# Shaping an antibody interface against a DUF1330 protein

The target is a DUF1330 domain-containing protein, and the sequence used here may be a single domain of it. The site is mostly helical, with neighbouring loops and a little of one strand.

Target sequence: MTAYAIAVLRPTPPVHPDVLEYIERVQGTFEPYGGRFLSHGKPGEWVEGERLGDLVVVGFPDLAHAHDWYASPAYQEILPLRADHIPGELVFLEGVPADYDASRTAAVMRSA

Starting antibody Fv: VH: QVQLQESGPGLVKPSQTLSLTCSFSGFSFDTSTIRMGWIRQPSGKGLEWLAYIGIADQIYYNPSLKSRLTISKDTSKNQVSLKITSVTAADTAVYFCARVYIRAFEYWGQGTLVTVSS VL: DIQMTQSTSSLSASVGDRVTITCRASQRIARLVAWYQQKPGKAVKLLIYYASKLQSGVPSRFSGSGSGTDYTLTISSLQQEDFATYFCQQGLKYLFTFGQGTKLEIK

Predicted complex (target, then binder):
């Protein structure tokens, strides 16, 4: 089941050179794990609520692949290039199966 | 059902190479899904991780033992193997293989005792 | 190297007790923590992974919590079959390290 790595990043100009290096290298760290960019950071149309930051979305074949990537030496080596300069959050989300029906979720919540 | 079974020599003389094999059943193996580790436990002691083989050609070893360890796989036989060179009495332990899921050892074999003795 | 410390090596308790075992990492480990049960003559059993996820087939009296460097395994009402040795483990950077173990004994 597809998984998503979703980052909310709040950079402050000017862009640190380390952040540029991170951007140049990060895609090579997740591609061996089946990762691919689904959205890379710029800019969102914030329809409701307040803007949280720049959003980055990377897709993976499943949650285990996302964890393999995050824990990998290749990613851990470059992580400080981003994390030391940019406040933000990173979450892993598991997707839903192709036959997912949101009405079943509502039914379960009613019977709880 | 997922089953893992270690096999090894039982007794090994000092300075020799210890060879262990882990055989799997109960799930499909291919290169894209294999995530396996080796762990050992000396009698009355704690657990010590030895080696990991994962997807994307990942192989990692316990740094304190790295020069003596070799992990390999044979997906056609559903097997993962570990070699430990130049063994001493300190290598006497029960050896486990285990499948890895989300950085945890999900299913373990029963273990195989290896004794290093003259 | 990331060290995992279980400060209690042995703990006595009675059936029905609530038991808590703690584990401290030498650095932040992104919740990549697992807990294991080991009994003599039995296969090692995974209880909890990713700090708080219950492994399939493990009774709901087992739970995990924590973040950062501090992680906890809780048994809400101890059963006779729960007397065993418990290990924590971290898996960041494909370097796996275990805590020293906590032996849970009948009081």
């Amino acid at each position: 089941m597809t998984a998503y790595a979703i980052a909310v990043l709040r950079p402050t100009p000017p862009v640190h050179p380390d952040v540029l290096e991170y951007i140049e290298r990060v895609q090579g760290t997740f591609e061996p794990y089946g990762g691919r960019f689904l959205s890379h950071g710029k800019p969102g149309e914030w329809v409701e609520g307040e803007r949280l930051g720049d959003l980055v979305v990377v897709g993976f074949p499943d949650l285990a692949h996302a964890h393999d990537w995050y824990a990998s030496p290749a990613y851990q080596e470059i992580l400080p290039l981003r994390a030391d300069h940019i406040p933000g959050e990173l979450v892993f989300l598991e997707g839903v199966p192709a036959d997912y029906d949101a009405s079943r979720t509502a039914a379960v919540m009613r019977s709880a | 059902q997922v089953q893992l079974q270690e096999s090894g020599p039982g007794l090994v003389k000092p300075s020799q190479t210890l060879s262990l094999t882990c055989s799997f059943s109960g799930f499909s193996f291919d290169t894209s899904t294999i995530r396996m580790g080796w762990i050992r436990q000396p009698s009355g002691k704690g657990l010590e991780w030895l080696a990991y083989i994962g997807i994307a050609d990942q192989i990692y070893y316990n740094p304190s033992l790295k020069s003596r360890l070799t992990i390999s796989k044979d997906t056609s036989k559903n097997q993962v193997s570990l070699k430990i060179t130049s063994v001493t009495a300190a290598d006497t332990a029960v050896y486990f293989c285990a499948r890895v899921y989300i950085r945890a050892f999900e299913y373990w074999g029963q273990g195989t005792l290896v004794t290093v003795s003259s | 190297d990331i060290q995992m410390t279980q400060s209690t090596s042995s703990l006595s308790a009675s059936v029905g007790d609530r038991v808590t075992i703690t584990c401290r990492a030498s650095q932040r480990i992104a919740r990549l923590v697992a807990w294991y049960q080991q009994k003599p003559g039995k296969a090692v059993k995974l209880l909890i992974y990713y700090a708080s996820k219950l492994q399939s087939g493990v009774p709901s009296r087992f739970s995990g919590s924590g973040s950062g460097t501090d992680y906890t395994l809780t048994i809400s009402s101890l059963q006779q079959e729960d007397f065993a040795t418990y290990f924590c483990q971290q898996g960041l950077k494909y370097l796996f390290t275990f805590g020293q173990g906590t032996k849970l004994e009948i009081k």

All structures here are predicted, and every binding outcome is computed from them rather than measured. Binder residues carry HC or LC for the heavy or light chain, and residues without a prefix belong to the target. Numbering runs sequentially along each chain instead of following an antibody scheme. Each mutant is built on and compared with the reference, meaning the best design so far.

## The heavy-chain loops facing P73 and D68

How would binding shift if the binder took on HC Y60E, in CDR-H2? It would probably strengthen. The tyrosine rests against P73, whereas the glutamate only grazes it. New contacts appear elsewhere: HC I55 with D68, HC A56 with Y33, and LC L92 with Y70. The gain may therefore come from the way the wider interface settles. This mutant becomes the reference.

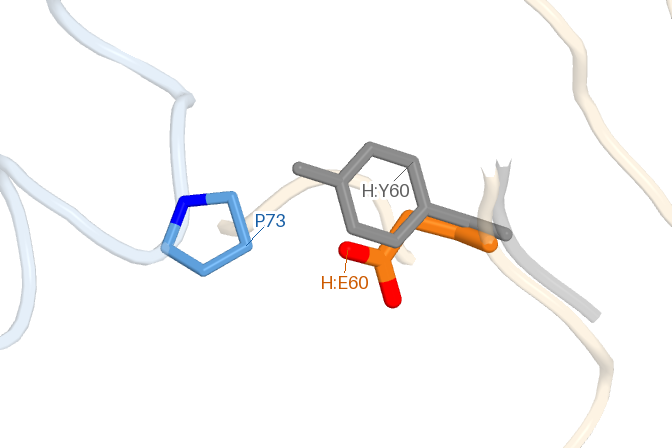
HC Y60E beside P73, with the old side chain in gray, the new one in orange and the target in blue. Each close-up shows one of several predicted models, with close polar atoms joined by dashes; the discussion ignores those that don't recur across predictions.

Would HC R35G, in CDR-H1, leave the binder binding any differently from the reference? Yes, far more weakly, by prediction. The arginine lies against D68 and forms a salt bridge with it. Glycine has neither the charge nor the reach, which may be why the mutant cannot be placed reliably on the target. The arginine stays.

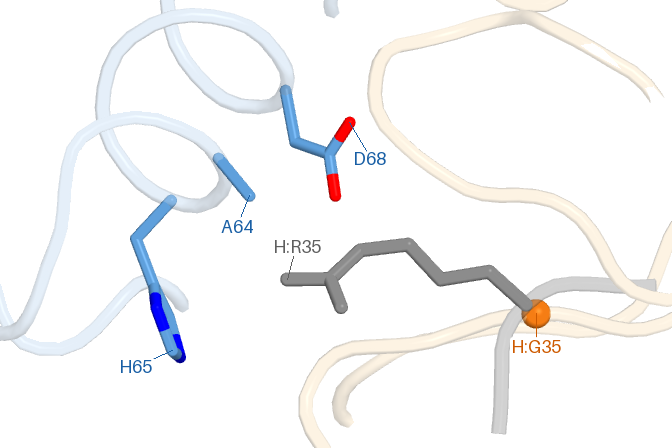
HC R35G near the target's A64, H65 and D68.

Does HC E60N weaken or strengthen binding? It weakens predicted binding sharply. Asparagine is shorter than glutamate and uncharged, and the modelled complex becomes uncertain. Charge or length may matter here, but the glutamate's faint contact with P73 does not explain so large a loss. The reference is unchanged.

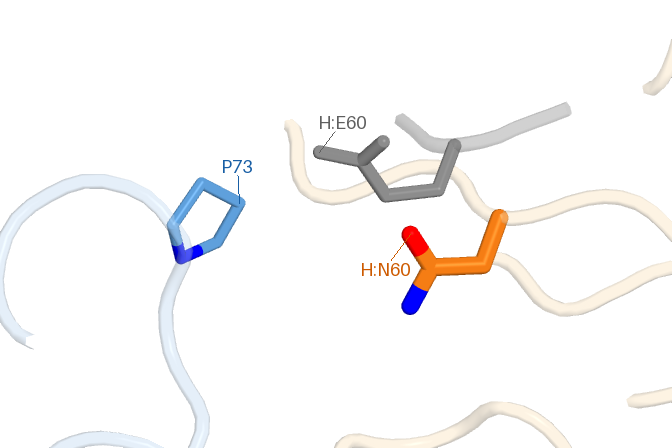
HC E60N next to the target's P73.

## The CDR3 loops and the surroundings of D68

Would you expect HC I102T and HC R103K in CDR-H3, with LC Y94W in CDR-L3, to help the binder engage the target? No, they should hinder it greatly. In the reference, HC I102 sits against L63, A64 and H67, and HC R103 against A71. LC Y94 touches Y33, A71, S72 and P73 and hydrogen-bonds to the backbones of D68 and A71. A polar threonine or a bulky tryptophan could disturb this fit, but the mutant has no dependable pose and no edit can be singled out. None is kept.

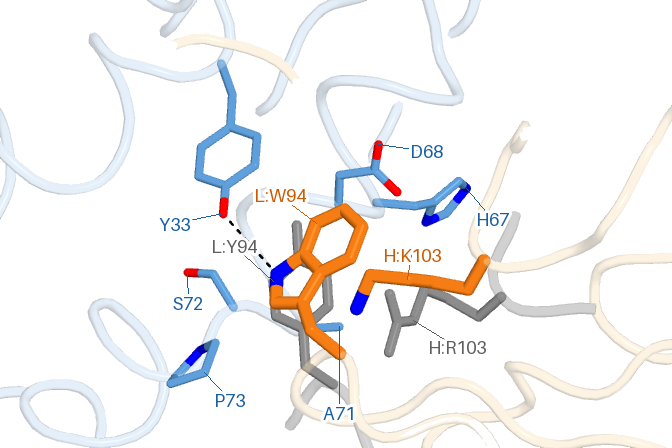
LC Y94W and HC R103K among Y33, H67, D68, A71, S72 and P73.

How would binding shift with HC R35H? It would likely weaken a great deal, so the edit is dropped. No convincing complex emerges. Histidine is shorter than arginine and mostly neutral, which plausibly leaves D68 without its salt bridge.

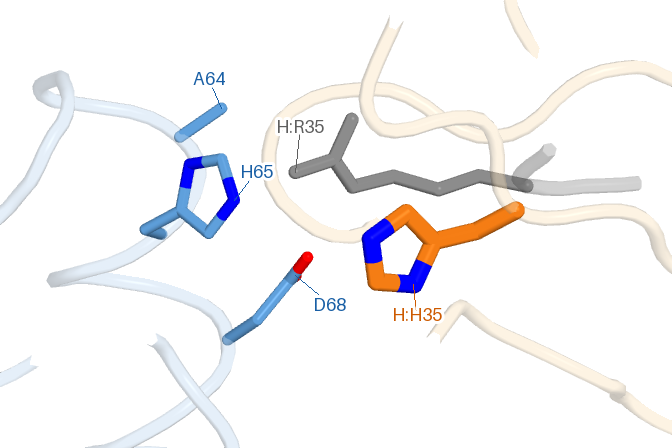
HC R35H facing A64, H65 and D68.

Would HC I55L in CDR-H2, with LC G91R and LC Y94K in CDR-L3, make the binder bind any differently? Yes, it is predicted to bind much more weakly. HC I55 ordinarily nestles against Y33, H65 and D68, while LC G91 just brushes A71. Arginine may crowd the glycine's space, and lysine gives up the aromatic surface of LC Y94. With the mutant's placement unresolved, the cause remains open, and the reference stands.

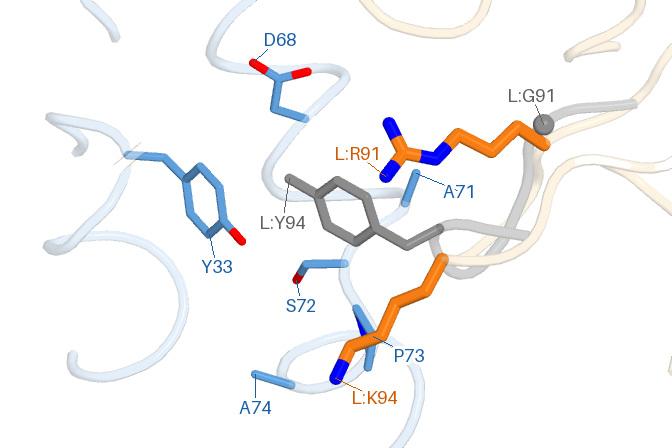
LC Y94K and LC G91R laid onto the reference pose, near Y33, D68 and A71 to A74.

Does HC R35T weaken or strengthen binding? It weakens it severely in the model. Threonine makes no consistent contact with the target, so the D68 salt bridge is gone, and HC A56 also loses touch with Y33. A small polar side chain seems unable to span the gap, and the edit is set aside.

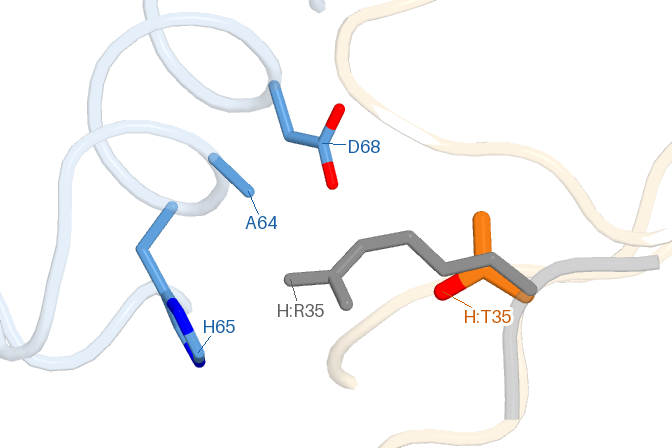
HC R35T with A64, H65 and D68.

Would you expect HC Y52K, in CDR-H2, to help engagement? No, it should hinder engagement badly. The tyrosine only skims D68, and although lysine might seem a natural partner for that acid, the mutant finds no reliable pose. Direct contacts do not account for this, though the ring may support neighbouring binder residues. The tyrosine is retained.

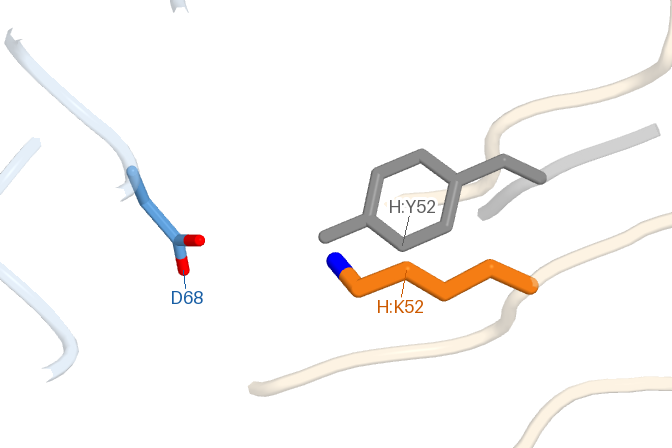
HC Y52K beside the target's D68.

## The helical face from L63 to Q76

How would binding shift if the binder took on HC I102L, LC L92D and LC Y94I? It would probably strengthen. HC L102 preserves the contacts with L63, A64 and H67, as suits a similar hydrophobic side chain. In CDR-L3, LC D92 gives up the leucine's contacts with Y70 and Q76 and scarcely reaches A71. LC I94 loses the tyrosine's bond to D68 and some of its packing, but keeps the backbone hydrogen bond with A71 and lies against P73 and Q76. In CDR-L2, LC Y50 gains a contact with L63 and a hydrogen bond to H67. The light chain may be seating better, though no single edit can take the credit. All three pass into the new reference.

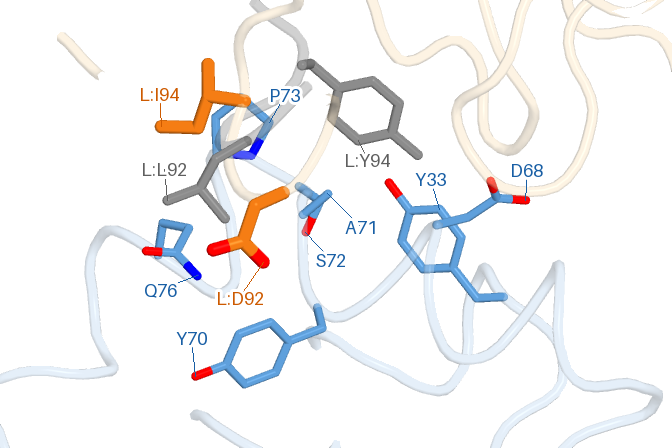
LC Y94I and LC L92D with Y33, D68, Y70 to P73, and Q76.

Would HC I55H leave binding any different from the reference? Yes, it is expected to be far weaker. Isoleucine supplies a branched, nonpolar surface to Y33, H65 and D68, and a flat, polar ring may fit that spot poorly. The mutant's pose is uncertain, and the isoleucine stays.

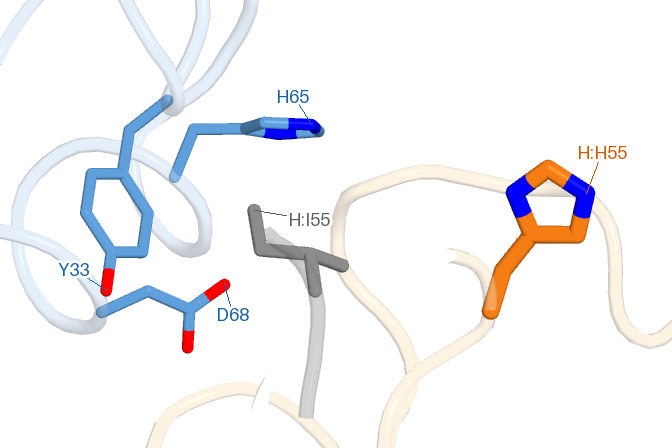
HC I55H laid onto the reference pose, beside Y33, H65 and D68.

Does HC R35K weaken or strengthen binding? It weakens computed binding greatly and is not kept. Lysine preserves the positive charge, yet yields no trustworthy complex. This suggests that pairing with D68 also depends on arginine's longer reach or its flat guanidinium group, which can donate hydrogen bonds to both oxygens of a carboxylate.

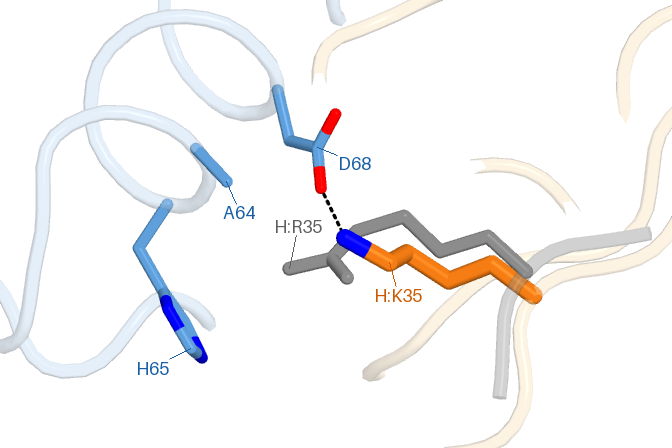
HC R35K opposite A64, H65 and D68.

Would you expect HC R35G, with LC L32A in CDR-L1 and LC K93D in CDR-L3, to help? No, engagement should suffer heavily. The edits replace side chains that meet D68, H67 and Q76, respectively, and the mutant has no clear placement. HC R35G is already very damaging alone, so little can be learned about the light-chain edits. The reference holds.

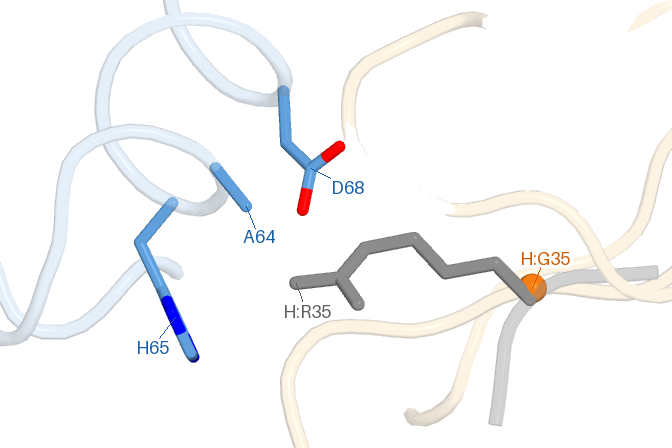
HC R35G laid onto the reference pose, near A64, H65 and D68.

## CDR-L3 and the heavy-chain loops beside it

How would binding shift with LC D92Y? It would probably strengthen. Where the aspartate hardly touches A71, the tyrosine rests against Y70 and hydrogen-bonds to it. A longer aromatic side chain with a polar tip appears well matched to the target's own tyrosine. This edit is carried into the reference.

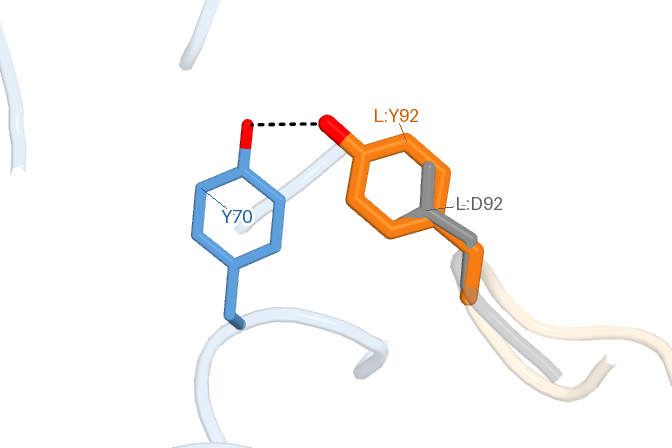
LC D92Y alongside the target's Y70.

Would HC A56G in CDR-H2, with LC Y92V and LC K93N, change how the binder binds? Yes, it is predicted to bind far more weakly. Glycine removes the methyl group next to P32 and Y33, valine lacks the ring and hydroxyl that suit Y70, and asparagine shortens the side chain at Q76. Any of these could contribute, and no firm pose is available to separate them. All are discarded.

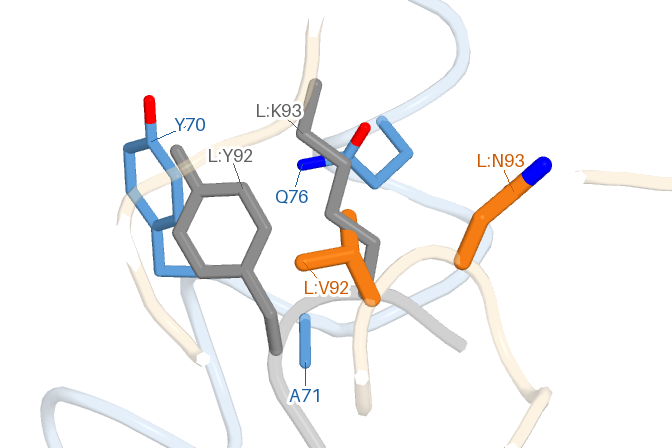
LC K93N and LC Y92V near Y70, A71 and Q76.

Do HC R35Y, HC R103L and LC I94Y together weaken or strengthen binding? They weaken modelled binding drastically. The arginines that meet D68 and A71 are both replaced, tyrosine returns beside P73, and the complex becomes doubtful. Losing the salt bridge is a likely contributor, given the single edits at HC R35. The reference remains as it is.

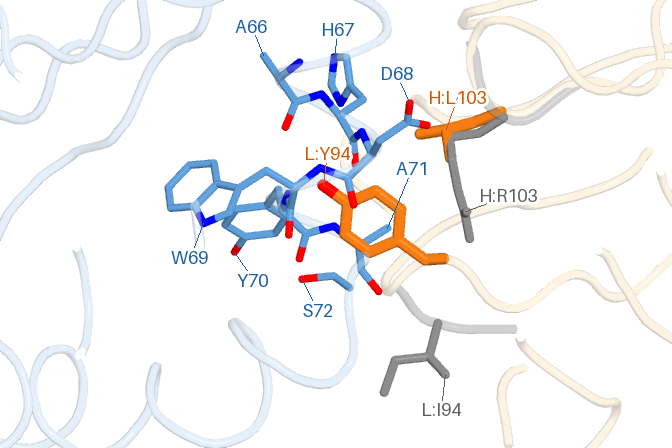
LC I94Y and HC R103L laid onto the reference pose, along A66 to S72.

Would you expect HC R103K alone to help the binder engage? No, it should be a major hindrance. The arginine leans on A71 in the reference, and the lysine mutant has no credible pose despite its equal charge. That modest contact hardly explains the loss. HC R103 does form a salt bridge with D68 in the starting design, so its shape near that acid may matter. The arginine is kept.

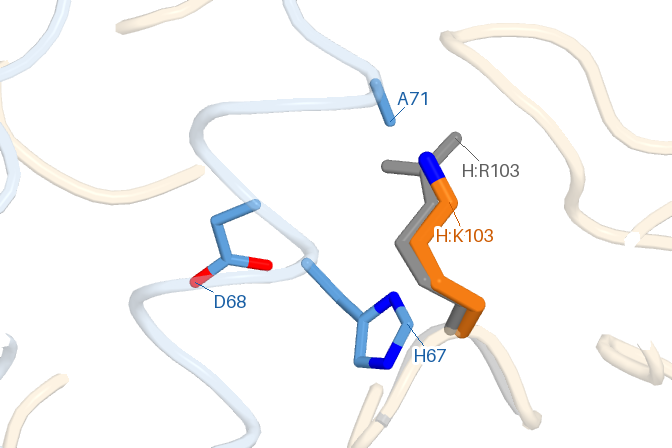
HC R103K laid onto the reference pose, with H67, D68 and A71.

How would binding shift if CDR-H2 took on HC I55V, HC Q58E and HC E60Y? It would likely weaken a great deal. The smaller valine keeps Y33 and H65 but loses D68. HC Q58 hydrogen-bonds to Y33 and lies against S72 and P73, whereas its glutamate replacement only grazes Y33 and P73. HC Y60 still meets P73. Elsewhere, HC A56 loses Y33, and HC R103 trades A71 for H67. The loop seems to loosen around Y33, though the blame cannot be divided among the edits, and none is kept.

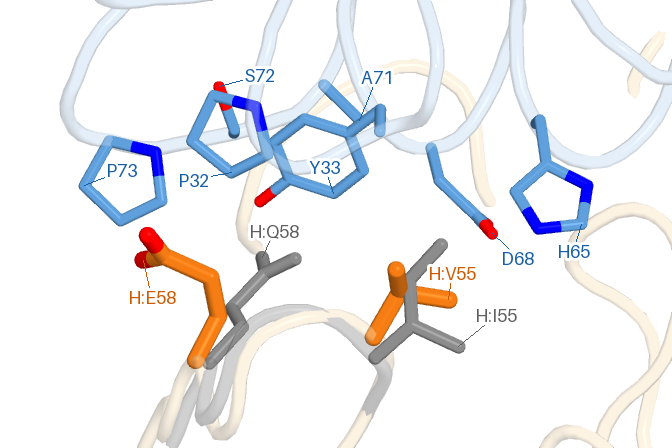
HC I55V and HC Q58E with P32, Y33, H65, D68 and A71 to P73.

## The interface as a whole

The best design in the series differs from the start by HC Y60E, HC I102L, LC L92Y and LC Y94I. Its predicted binding is far better than the start's, and its interface is modelled with confidence.

Final sequence: VH: QVQLQESGPGLVKPSQTLSLTCSFSGFSFDTSTIRMGWIRQPSGKGLEWLAYIGIADQIEYNPSLKSRLTISKDTSKNQVSLKITSVTAADTAVYFCARVYLRAFEYWGQGTLVTVSS VL: DIQMTQSTSSLSASVGDRVTITCRASQRIARLVAWYQQKPGKAVKLLIYYASKLQSGVPSRFSGSGSGTDYTLTISSLQQEDFATYFCQQGYKILFTFGQGTKLEIK

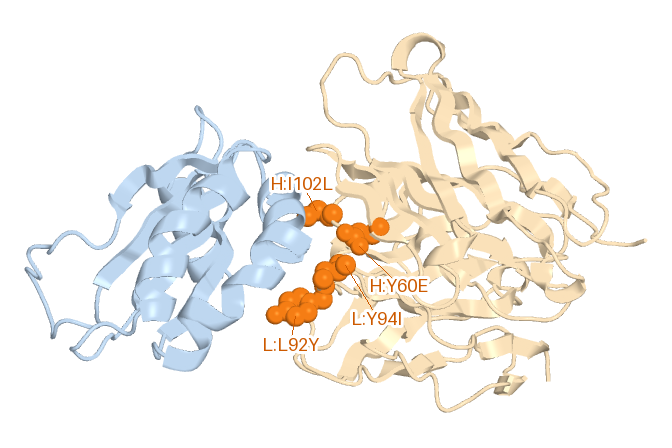
The whole final complex, with the target in pale blue, the binder in pale orange and the side chains that differ from the start as orange spheres.

The predictions most consistently favor an arginine at HC 35, paired with D68. Glycine, histidine, threonine and even lysine all fare far worse there. They also favor arginine over lysine at HC 103, beside A71, and nonpolar isoleucine over histidine at HC 55, against Y33, H65 and D68.

Around that centre, they favor tyrosine over aspartate at LC 92 to meet Y70. Aliphatic side chains appear to suit HC 102, against L63, A64 and H67, and LC 94, against P73 and Q76, although that evidence comes from combined edits. The best model also has hydrogen bonds from HC Q58 to Y33, from LC Y50 to H67, and from the backbone of LC I94 to A71.

The predictions argue against treating lysine as a stand-in for either heavy-chain arginine, and against assuming that a lightly contacting position is free to change. HC 52 strongly prefers tyrosine to lysine, and HC 60 prefers glutamate to tyrosine or asparagine, although neither position makes much contact with the target.